# Redesigning a minibinder against an HTH arsR-type domain-containing protein

The target is an HTH arsR-type domain-containing protein.

Target sequence: MDQVEIFKALSNKTRLQILNWLKDPDLNFPEQKQHANFDHGVCVGQIQVKAGLTQSTVSEYLSTLQRAGLVKSTRVGQWTYYQRNEEAFDALSKIIQTDI

Starting minibinder: SSSSSRRLSKKEFEEFFAKYGKKIKRNFLRLTREGIKANAAEATATTTTTTTTTTTTTTADTGDFNLNENGNGDDTVEAAAYDIFNLVLGPKS

Computed backbone of the complex, before any changes:
């Protein structure tokens, strides 16, 4: 786990907001038409609408989070979904509590 | 008696690091500051490629934390660190 890369990805207000929304997708996003639950995460289009950003900006932010290992993408048909990488966040929380 | 907050307050943030030691807090703030600096450096490199030299709104609109021209953004670093703390260590849903 590269702590510098992770903190770079986390040190942006909008990327933090996206991650906070993905923490509780049921609270932050409406029911998805293609995949009714959030088992694979939130489709990129819903993240774009809620953030109020262009598609290219949202894609860049999600790519940055993914390179840091903080999110995972899943493709189902032509739709791409993003969710928090809970393993990465669990590891990070343990490191912060014991050895950072 | 009644616990009211799902999100950690600033008091809880300070109490957490008091419990685990000031060294841990110092390192957390240092990593946060380095992340902010790395984002600013990346934005500068990207700007030279796009030639949109007058677009300062890109920095403000991108949501990057700004350590500013004074070189000391302790309040900014703490605000960013607090947000990161809540994301990573805040209560799960």
């Amino acid at each position: 786990m590269d702590q510098v890369e992770i903190f770079k990805a986390l040190s942006n207000k909008t990327r933090l907001q996206i991650l906070n929304w993905l923490k509780d997708p049921d609270l932050n996003f409406p029911e998805q038409k293609q995949h009714a639950n959030f088992d694979h995460g939130v489709c990129v289009g819903q993240i774009q609408v809620k953030a109020g950003l262009t598609q290219s900006t949202v894609s860049e932010y999600l790519s940055t989070l993914q390179r840091a290992g903080l999110v995972k993408s899943t493709r189902v048909g032509q739709w791409t979904y993003y969710q928090r990488n809970e393993e990465a966040f669990d590891a990070l929380s343990k490191i912060i509590q014991t050895d950072i | 008696s009644s616990s009211s907050s799902r999100r950690l307050s600033k008091k809880e943030f300070e109490e957490f690091f008091a419990k685990y030691g000031k060294k841990i807090k110092r390192n957390f703030l240092r990593l946060t500051r380095e992340g902010i600096k790395a984002n600013a450096a990346e934005a500068t490199a990207t700007t030279t490629t796009t030639t949109t030299t007058t677009t300062t709104t890109t920095t403000a609109d991108t949501g990057d934390f700004n350590l500013n021209e004074n070189g000391n953004g302790d309040d900014t670093v703490e605000a960013a660190a607090y947000d990161i703390f809540n994301l990573v260590l805040g209560p799960k849903s």

All structures and binding outcomes described here are computed predictions, not measurements.

1. The first mutant is Ala38Glu/Leu87Trp/Gly90Glu. Binder Ala38 rests on target Lys8, Leu87 on target Leu19, Asn20 and Phe89, and Gly90 grazes target Lys23. This mutant's predicted engagement with the target fades, so the starting sequence remains the working design. Trp87 lies against target Leu16, Gln17 and Asn20, suggesting that its ring is too large for the hydrophobic spot the leucine occupies.

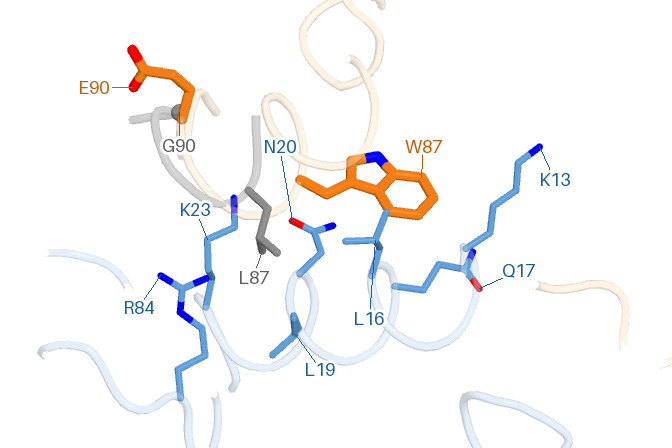
Leu87Trp and Gly90Glu near target Leu16, Asn20 and Lys23, with old side chains gray, new ones orange and target residues blue. These views use one predicted model apiece and draw its polar contacts as dashes; the text goes by what most predictions agree on, which may be fewer bonds.

2. Next comes Asn27Met/Thr32Gln/Thr62Leu. Binder Asn27 hydrogen-bonds to the backbone of target Ile100, Thr32 skims target Phe7 and Ser11, and the Thr62 backbone bonds to target Asn12 and Tyr61. The mutant's predicted affinity is far lower than the working design's. It cannot be placed reliably on the target, so no contacts explain the loss.

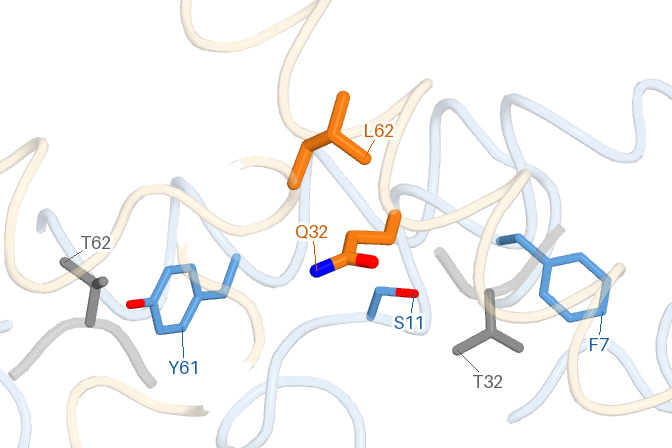
Thr62Leu and Thr32Gln laid onto the earlier design's pose, beside target Phe7, Ser11 and Tyr61.

3. Leu31Pro/Phe65Tyr/Leu87Phe alters hydrophobic contacts. Binder Leu31 meets target Gln3, Phe7 and Ile100, Phe65 covers target Ser11 to Lys13 and Leu16, and Leu87 sits by target Leu19. With these substitutions, the modelled interaction is severely undermined. No dependable binding arrangement emerges. Proline is a plausible culprit, since it lacks the backbone hydrogen-bond donor that helix 2 would need.

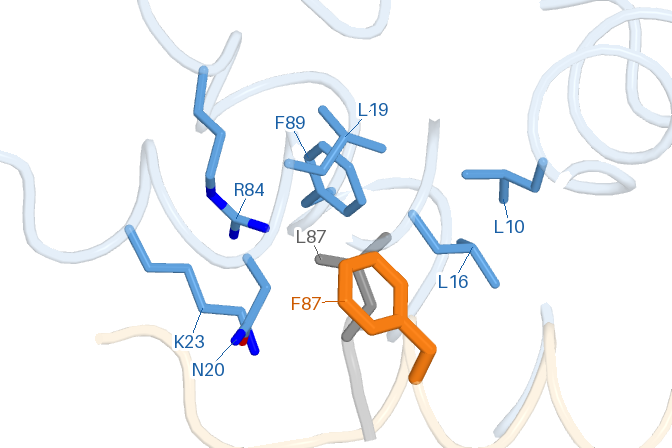
Leu87Phe with target Leu16, Leu19, Asn20 and Phe89.

4. In Thr32Ser/Ile84Trp/Ser93Tyr, the main contact residue is binder Ile84, which sits in helix 3 against target Phe7, Leu10 and Leu16. Binder Thr32 and Ser93 only brush the target. The predicted association seems to deteriorate. Trp84 leaves target Leu16 for Leu92 and Ile96, while binder Leu87 loses target Phe89, so the bulky ring may disturb the fit of helix 3.

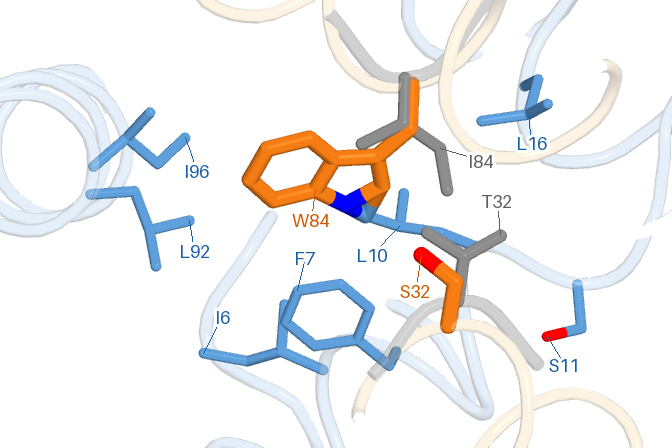
Ile84Trp and Thr32Ser among target Phe7, Leu10, Ser11, Leu92 and Ile96.

5. Ile24Arg/Val88Ile/Leu89Phe faces the target's C-terminal region. Binder Ile24 touches target Ile100, Val88 meets target Phe89, Leu92, Ser93 and Ile96, and Leu89 meets target Ser93 and Gln97. The combination is predicted to favor complex formation and becomes the working design. Arg24 hydrogen-bonds to the backbone of target Ile96, Gln97 and Thr98, Ile88 keeps valine's partners, and binder Phe89 adds target Ile96. Arginine may suit the exposed carbonyls at a helix end, while the larger hydrophobic residues may pack more fully.

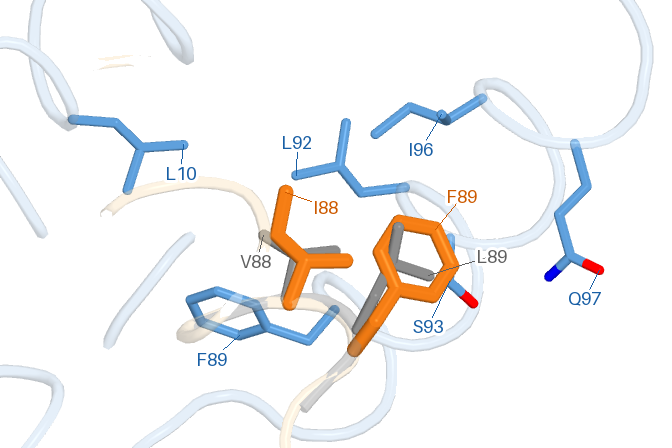
Val88Ile and Leu89Phe against target Phe89, Leu92, Ser93, Ile96 and Gln97.

6. Phe65Tyr/Leu87Val changes the binder's loop ring over target Ser11 to Lys13 and Leu16, and the leucine against target Leu19, Asn20, Lys23 and Phe89. Predicted engagement intensifies, and both substitutions are carried forward. Val87 trades target Asn20 for Leu16, which Tyr65 gives up. A compact side chain may nest better among these leucines. Tyr65 also appears in mutant 3, a reminder that a combination's result does not apply to each of its parts.

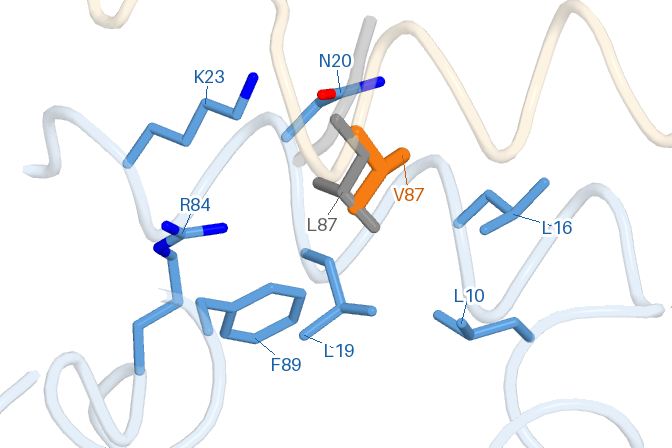
Leu87Val beside target Leu16, Leu19, Lys23 and Phe89.

7. The next mutant is Arg24Tyr/Phe89Glu/Gly90Thr. Binder Arg24 bonds to the target backbone at Ile96 and Gln97, binder Phe89 covers target Ser93, Ile96 and Gln97, and the Gly90 backbone bonds to target Lys23. Computed affinity is lower than the working design's. Tyr24 merely leans on target Ile96, while Glu89 and Thr90 hydrogen-bond to target Ser93 and Lys23, respectively. These bonds probably cannot replace the lost arginine bonds and aromatic packing.

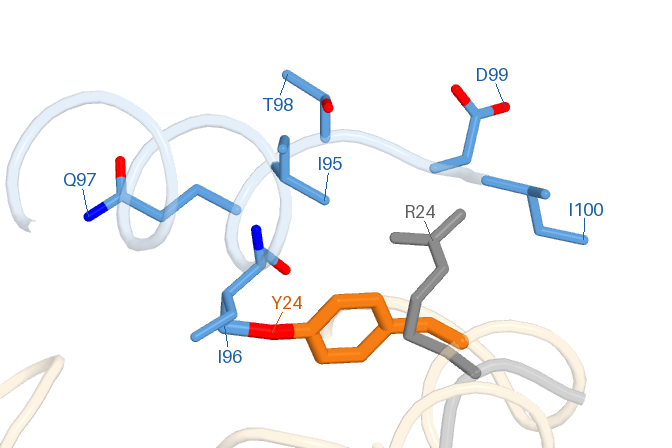
Arg24Tyr alongside target Ile96, Gln97, Thr98 and Ile100.

8. Tyr20His/Ala60Ile/Thr62Ser spans helix 1 and the long loop. Binder Tyr20 hydrogen-bonds to target Gln97, Ala60 has no lasting contact, and the Thr62 backbone bonds to target Asn12 and Tyr61. The modelled interaction is reinforced, giving a new working design. His20 bonds to the backbone of target Gln97, Ile60 finds no partner, and Ser62 only grazes target Tyr61. These contacts do not readily explain the gain.

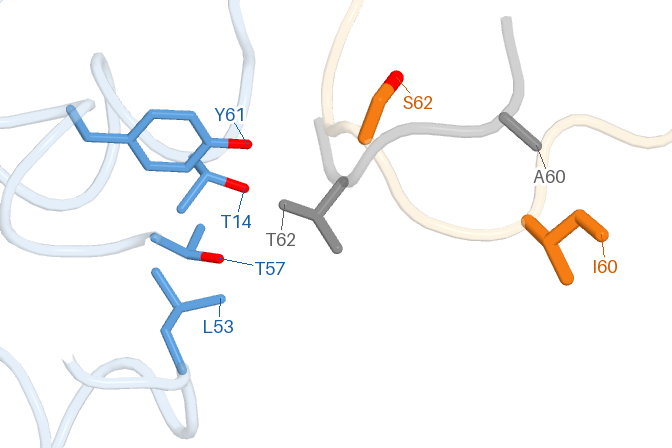
Thr62Ser and Ala60Ile near target Thr14, Thr57 and Tyr61.

9. Thr54Glu/Ser93Gln changes loop residues: binder Thr54 makes no stable contact, and terminal Ser93 brushes target Asp24 and Leu27. The predicted association seems to hold, and the working design stays unchanged. Gln93 reaches target Asn20 while Glu54 remains free. An exposed contact at the chain's end probably contributes little.

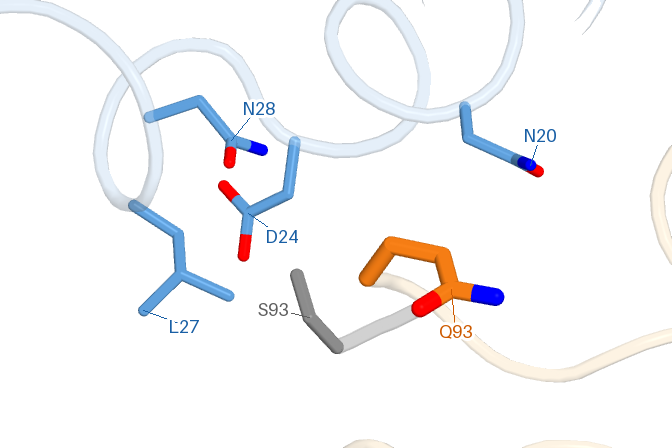
Ser93Gln with target Asn20, Asp24 and Leu27.

10. Ile36Arg/Val87Leu/Pro91Asp follows. Binder Val87 contacts target Leu16, Leu19 and Phe89, while Ile36 and Pro91 lightly touch target Ser11 and Lys23, respectively. The set is predicted to strongly disfavor complex formation. Leu87 adds target Asn20 and Asp91 presses on target Lys23, but the binder loses backbone bonds from position 87 to target Arg84 and from Gly90 to target Lys23. This fits a preference for valine at 87, although the other substitutions may share responsibility.

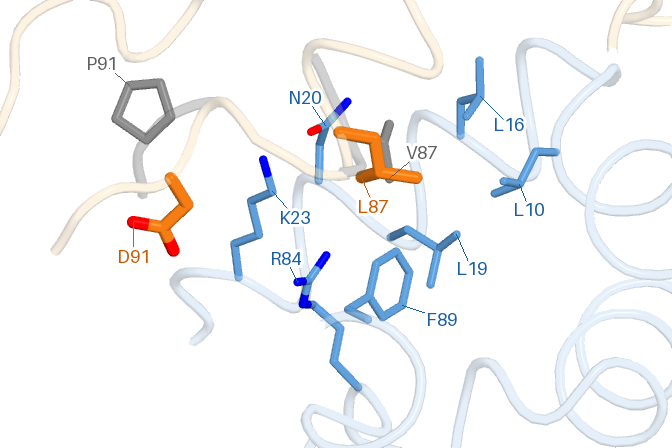
Val87Leu and Pro91Asp near target Leu19, Asn20, Lys23 and Arg84.

11. Phe17Arg/Phe28Met/Ile36Phe moves aromatic rings around. Binder Phe17 touches target Ile96, Phe28 spans target Phe7, Ile96 and Ile100, and Ile36 skims target Ser11. Predicted engagement fades sharply. Phe36 settles on target Ser11, but Arg17 has no steady partner, Met28 misses target Ile100, and binder Phe16 loses target Ile96 and Gln97. Thinning the hydrophobic cover around target Ile96 is the likely cost.

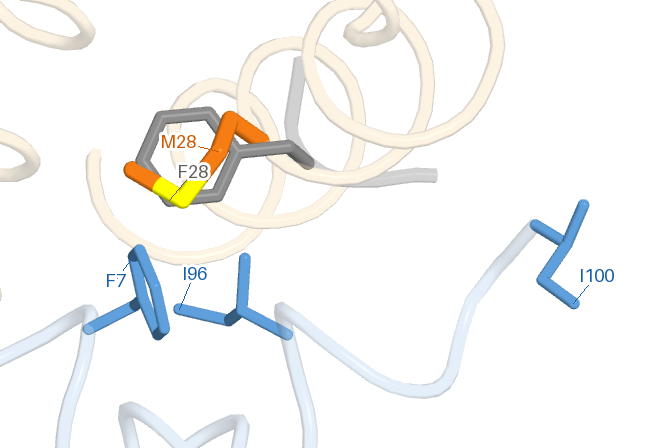
Phe28Met against target Phe7, Ile96 and Ile100.

12. In Arg6Leu/Leu31Ile/Lys92Gln, binder Arg6 initially grazes target Leu27, Leu31 contacts target Phe7 and Ile100, and Lys92 rests on target Lys23. Predicted affinity is seemingly about the same as the working design's, and nothing is adopted. Leu6 and Gln92 lack stable contacts, while Ile31 meets target Gln3, Val4 and Phe7. Another aliphatic residue apparently serves at 31.

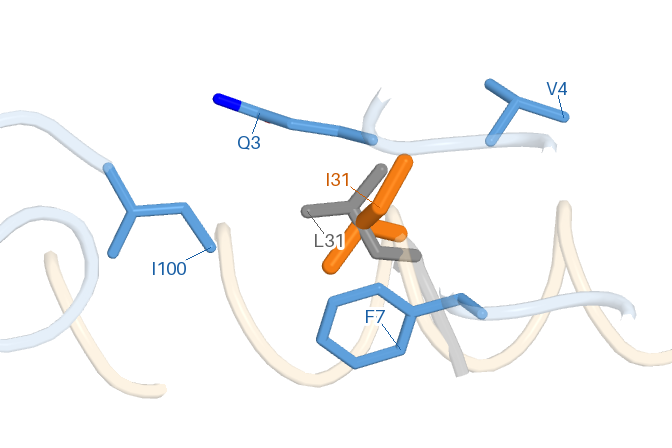
Leu31Ile beside target Gln3, Val4, Phe7 and Ile100.

13. Arg24Phe/Gly35Ala/Asn39Asp lies along helix 2. Binder Arg24 bonds to the backbone of target Thr98, Gly35 skims target Phe7, Lys8 and Ser11, and Asn39 bonds to target Arg15 and the backbone of Lys8 and Ser11. The modelled interaction is greatly undermined. Phe24 meets target Ile96 and Ile100, Ala35 meets target Phe7, and Asp39 forms a salt bridge with target Arg15. Neither phenylalanine nor charged aspartate can donate a side-chain hydrogen bond to the target backbone, which may outweigh the new contacts.

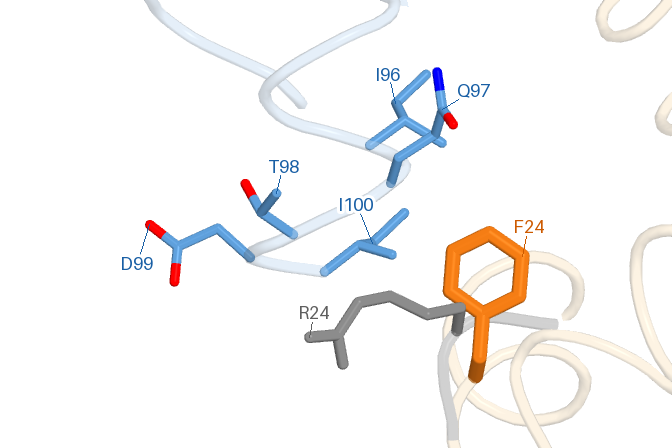
Arg24Phe alongside target Ile96, Thr98 and Ile100.

14. Next is Asn27Gly/Thr46Lys/Gly90Ala. Binder Asn27 bonds to target Ile100, Thr46 has no regular partner, and the Gly90 backbone bonds to target Lys23. The predicted association seems to improve, and this mutant becomes the working design. Lys46 forms a salt bridge with target Glu60, Ala90 keeps the backbone bond, and Gly27 scarcely reaches target Ile100. The new charge pair may explain the gain, though no mutant isolates it.

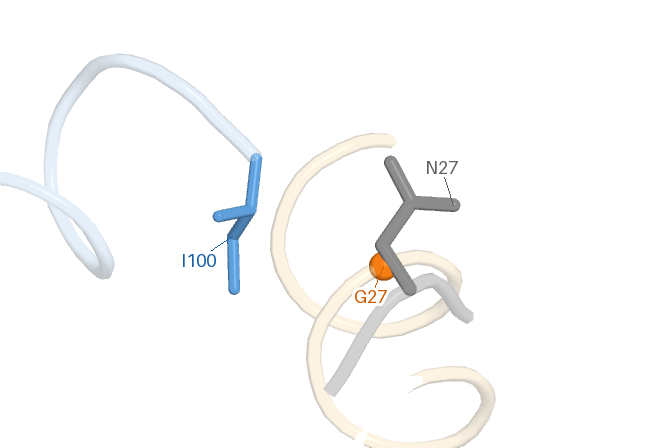
Asn27Gly next to target Ile100.

15. Gly73Pro/Thr76Val/Ser93Gln changes two helix 3 residues without lasting target contacts, plus binder Ser93, which now hydrogen-bonds to target Asp24. The set is predicted to leave complex formation essentially unaffected and is not kept. Gln93 retains a backbone bond to target Asp24 and touches target Leu27. Pro73 and Val76 remain outside the interface, which probably explains their tolerance.

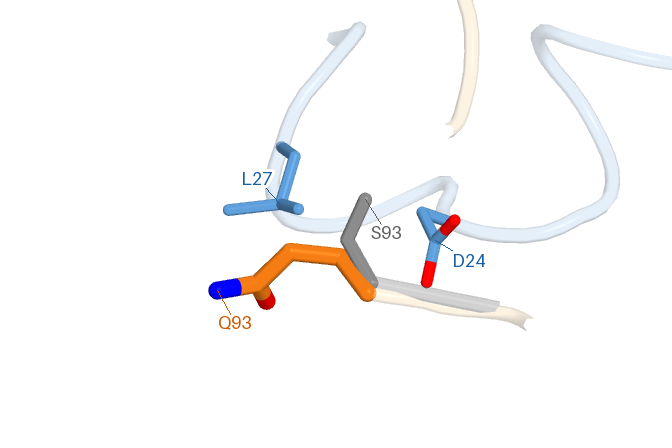
Ser93Gln beside target Asp24 and Leu27.

16. Gly27Asn/Thr32Val/Thr56Glu replaces binder Gly27 near target Ile100, Thr32 near target Phe7 and Ser11, and the unengaged Thr56. Predicted engagement remains about steady, so the working design stands. Asn27 regains its bond to the backbone of target Ile100, Val32 contacts target Phe7, and Glu56 stays free. The result suggests that glycine at 27 is not the main source of the gain in mutant 14.

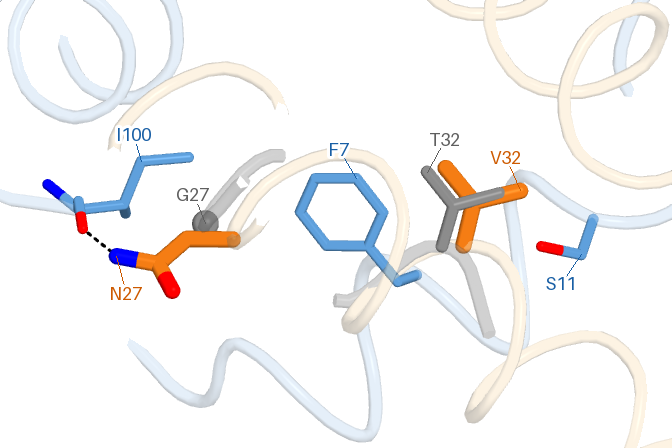
Thr32Val and Gly27Asn with target Phe7, Ser11 and Ile100.

17. His20Phe/Phe28Trp/Leu31Phe enlarges side chains. Binder His20 hydrogen-bonds to target Gln97, while Phe28 and Leu31 both contact target Phe7 and Ile100. Computed affinity is far lower than the working design's. The new residues keep the same target neighbors, although Phe20 loses the hydrogen bond. Contacts alone hardly explain so large a drop, but the bigger rings may crowd each other.

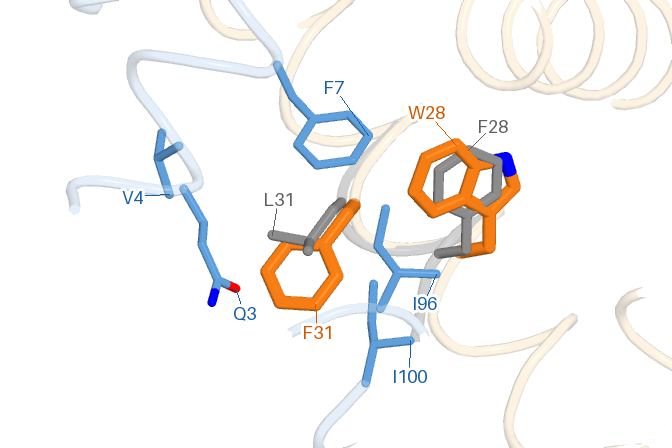
Leu31Phe and Phe28Trp against target Gln3, Phe7, Ile96 and Ile100.

18. Phe28Leu/Glu42Asp/Tyr65Glu makes side chains smaller. Binder Phe28 spans target Phe7, Ile96 and Ile100, Glu42 forms salt bridges with target Lys8 and Arg67, and Tyr65 covers target Ser11 to Lys13 and Leu16. The modelled interaction is undermined. Leu28 retains only target Phe7, Asp42 touches target Lys8 without a salt bridge, and Glu65 holds only target Lys13. Lost reach at any of these positions could be responsible.

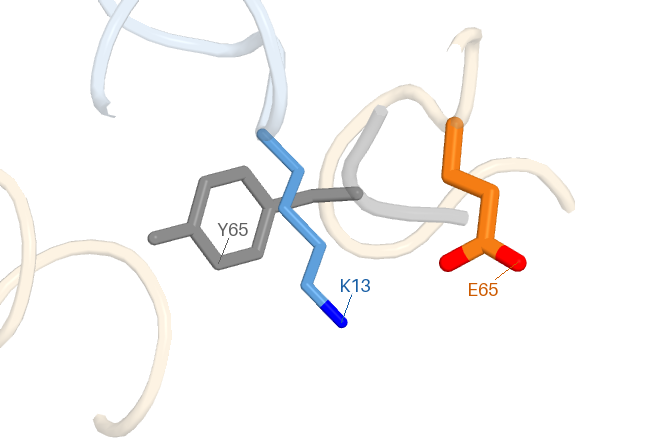
Tyr65Glu beside target Lys13, with the old binder laid onto the new pose.

19. Ser5Gln/Asp64Thr changes polar loop residues. Binder Ser5 hydrogen-bonds to the backbone of target Asn20, and Asp64 bonds to target Asn12. The predicted association seems to hold, and the working design is retained. Gln5 adds a bond to target Asp24, whereas Thr64 only brushes target Asn12 and Lys13. The changes may cancel out, or both may matter little.

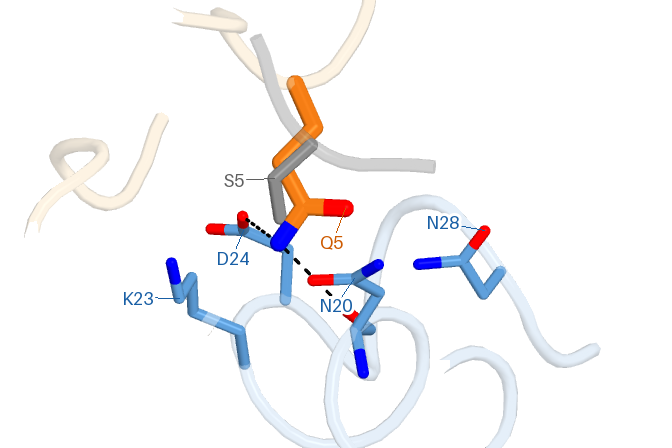
Ser5Gln near target Asn20, Lys23 and Asp24.

The best design overall is mutant 14, which is predicted to bind far better than the start, with a confidently modelled interface. It carries Tyr20His/Ile24Arg/Asn27Gly/Thr46Lys/Ala60Ile/Thr62Ser/Phe65Tyr/Leu87Val/Val88Ile/Leu89Phe/Gly90Ala.

Final sequence: SSSSSRRLSKKEFEEFFAKHGKKRKRGFLRLTREGIKANAAEATAKTTTTTTTTTTTTTIDSGDYNLNENGNGDDTVEAAAYDIFNVIFAPKS

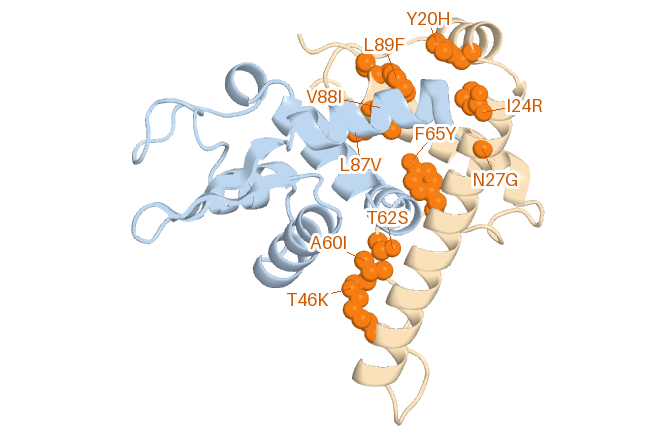
The whole final complex, with the target pale blue, the binder pale orange and side chains that differ from the start as orange spheres.

Against this target, the predictions favor a hydrophobic core of well-matched size, though each preference is inferred from combined substitutions. Around target Phe7, Ile96 and Ile100, they favor binder Phe17, Phe28 and leucine or isoleucine at 31. On helix 3, they favor Ile84 and a compact Val87 near target Leu16, with Ile88 and binder Phe89 against the target's C-terminal helix.

Around that core, they favor hydrogen-bond donors: binder His20 and Arg24 near target Gln97 and Thr98, and Asn39 by the backbone of target Ser11. An aromatic residue at binder position 65 suits target Ser11 to Lys13, while binder Glu42 complements target Lys8 and Arg67, and binder Lys46 complements target Glu60.

The predictions argue against large rings at binder positions 24, 31, 84 and 87, proline at 31, any tested replacement of Phe28, and charged residues at 17, 39, 65 and 89.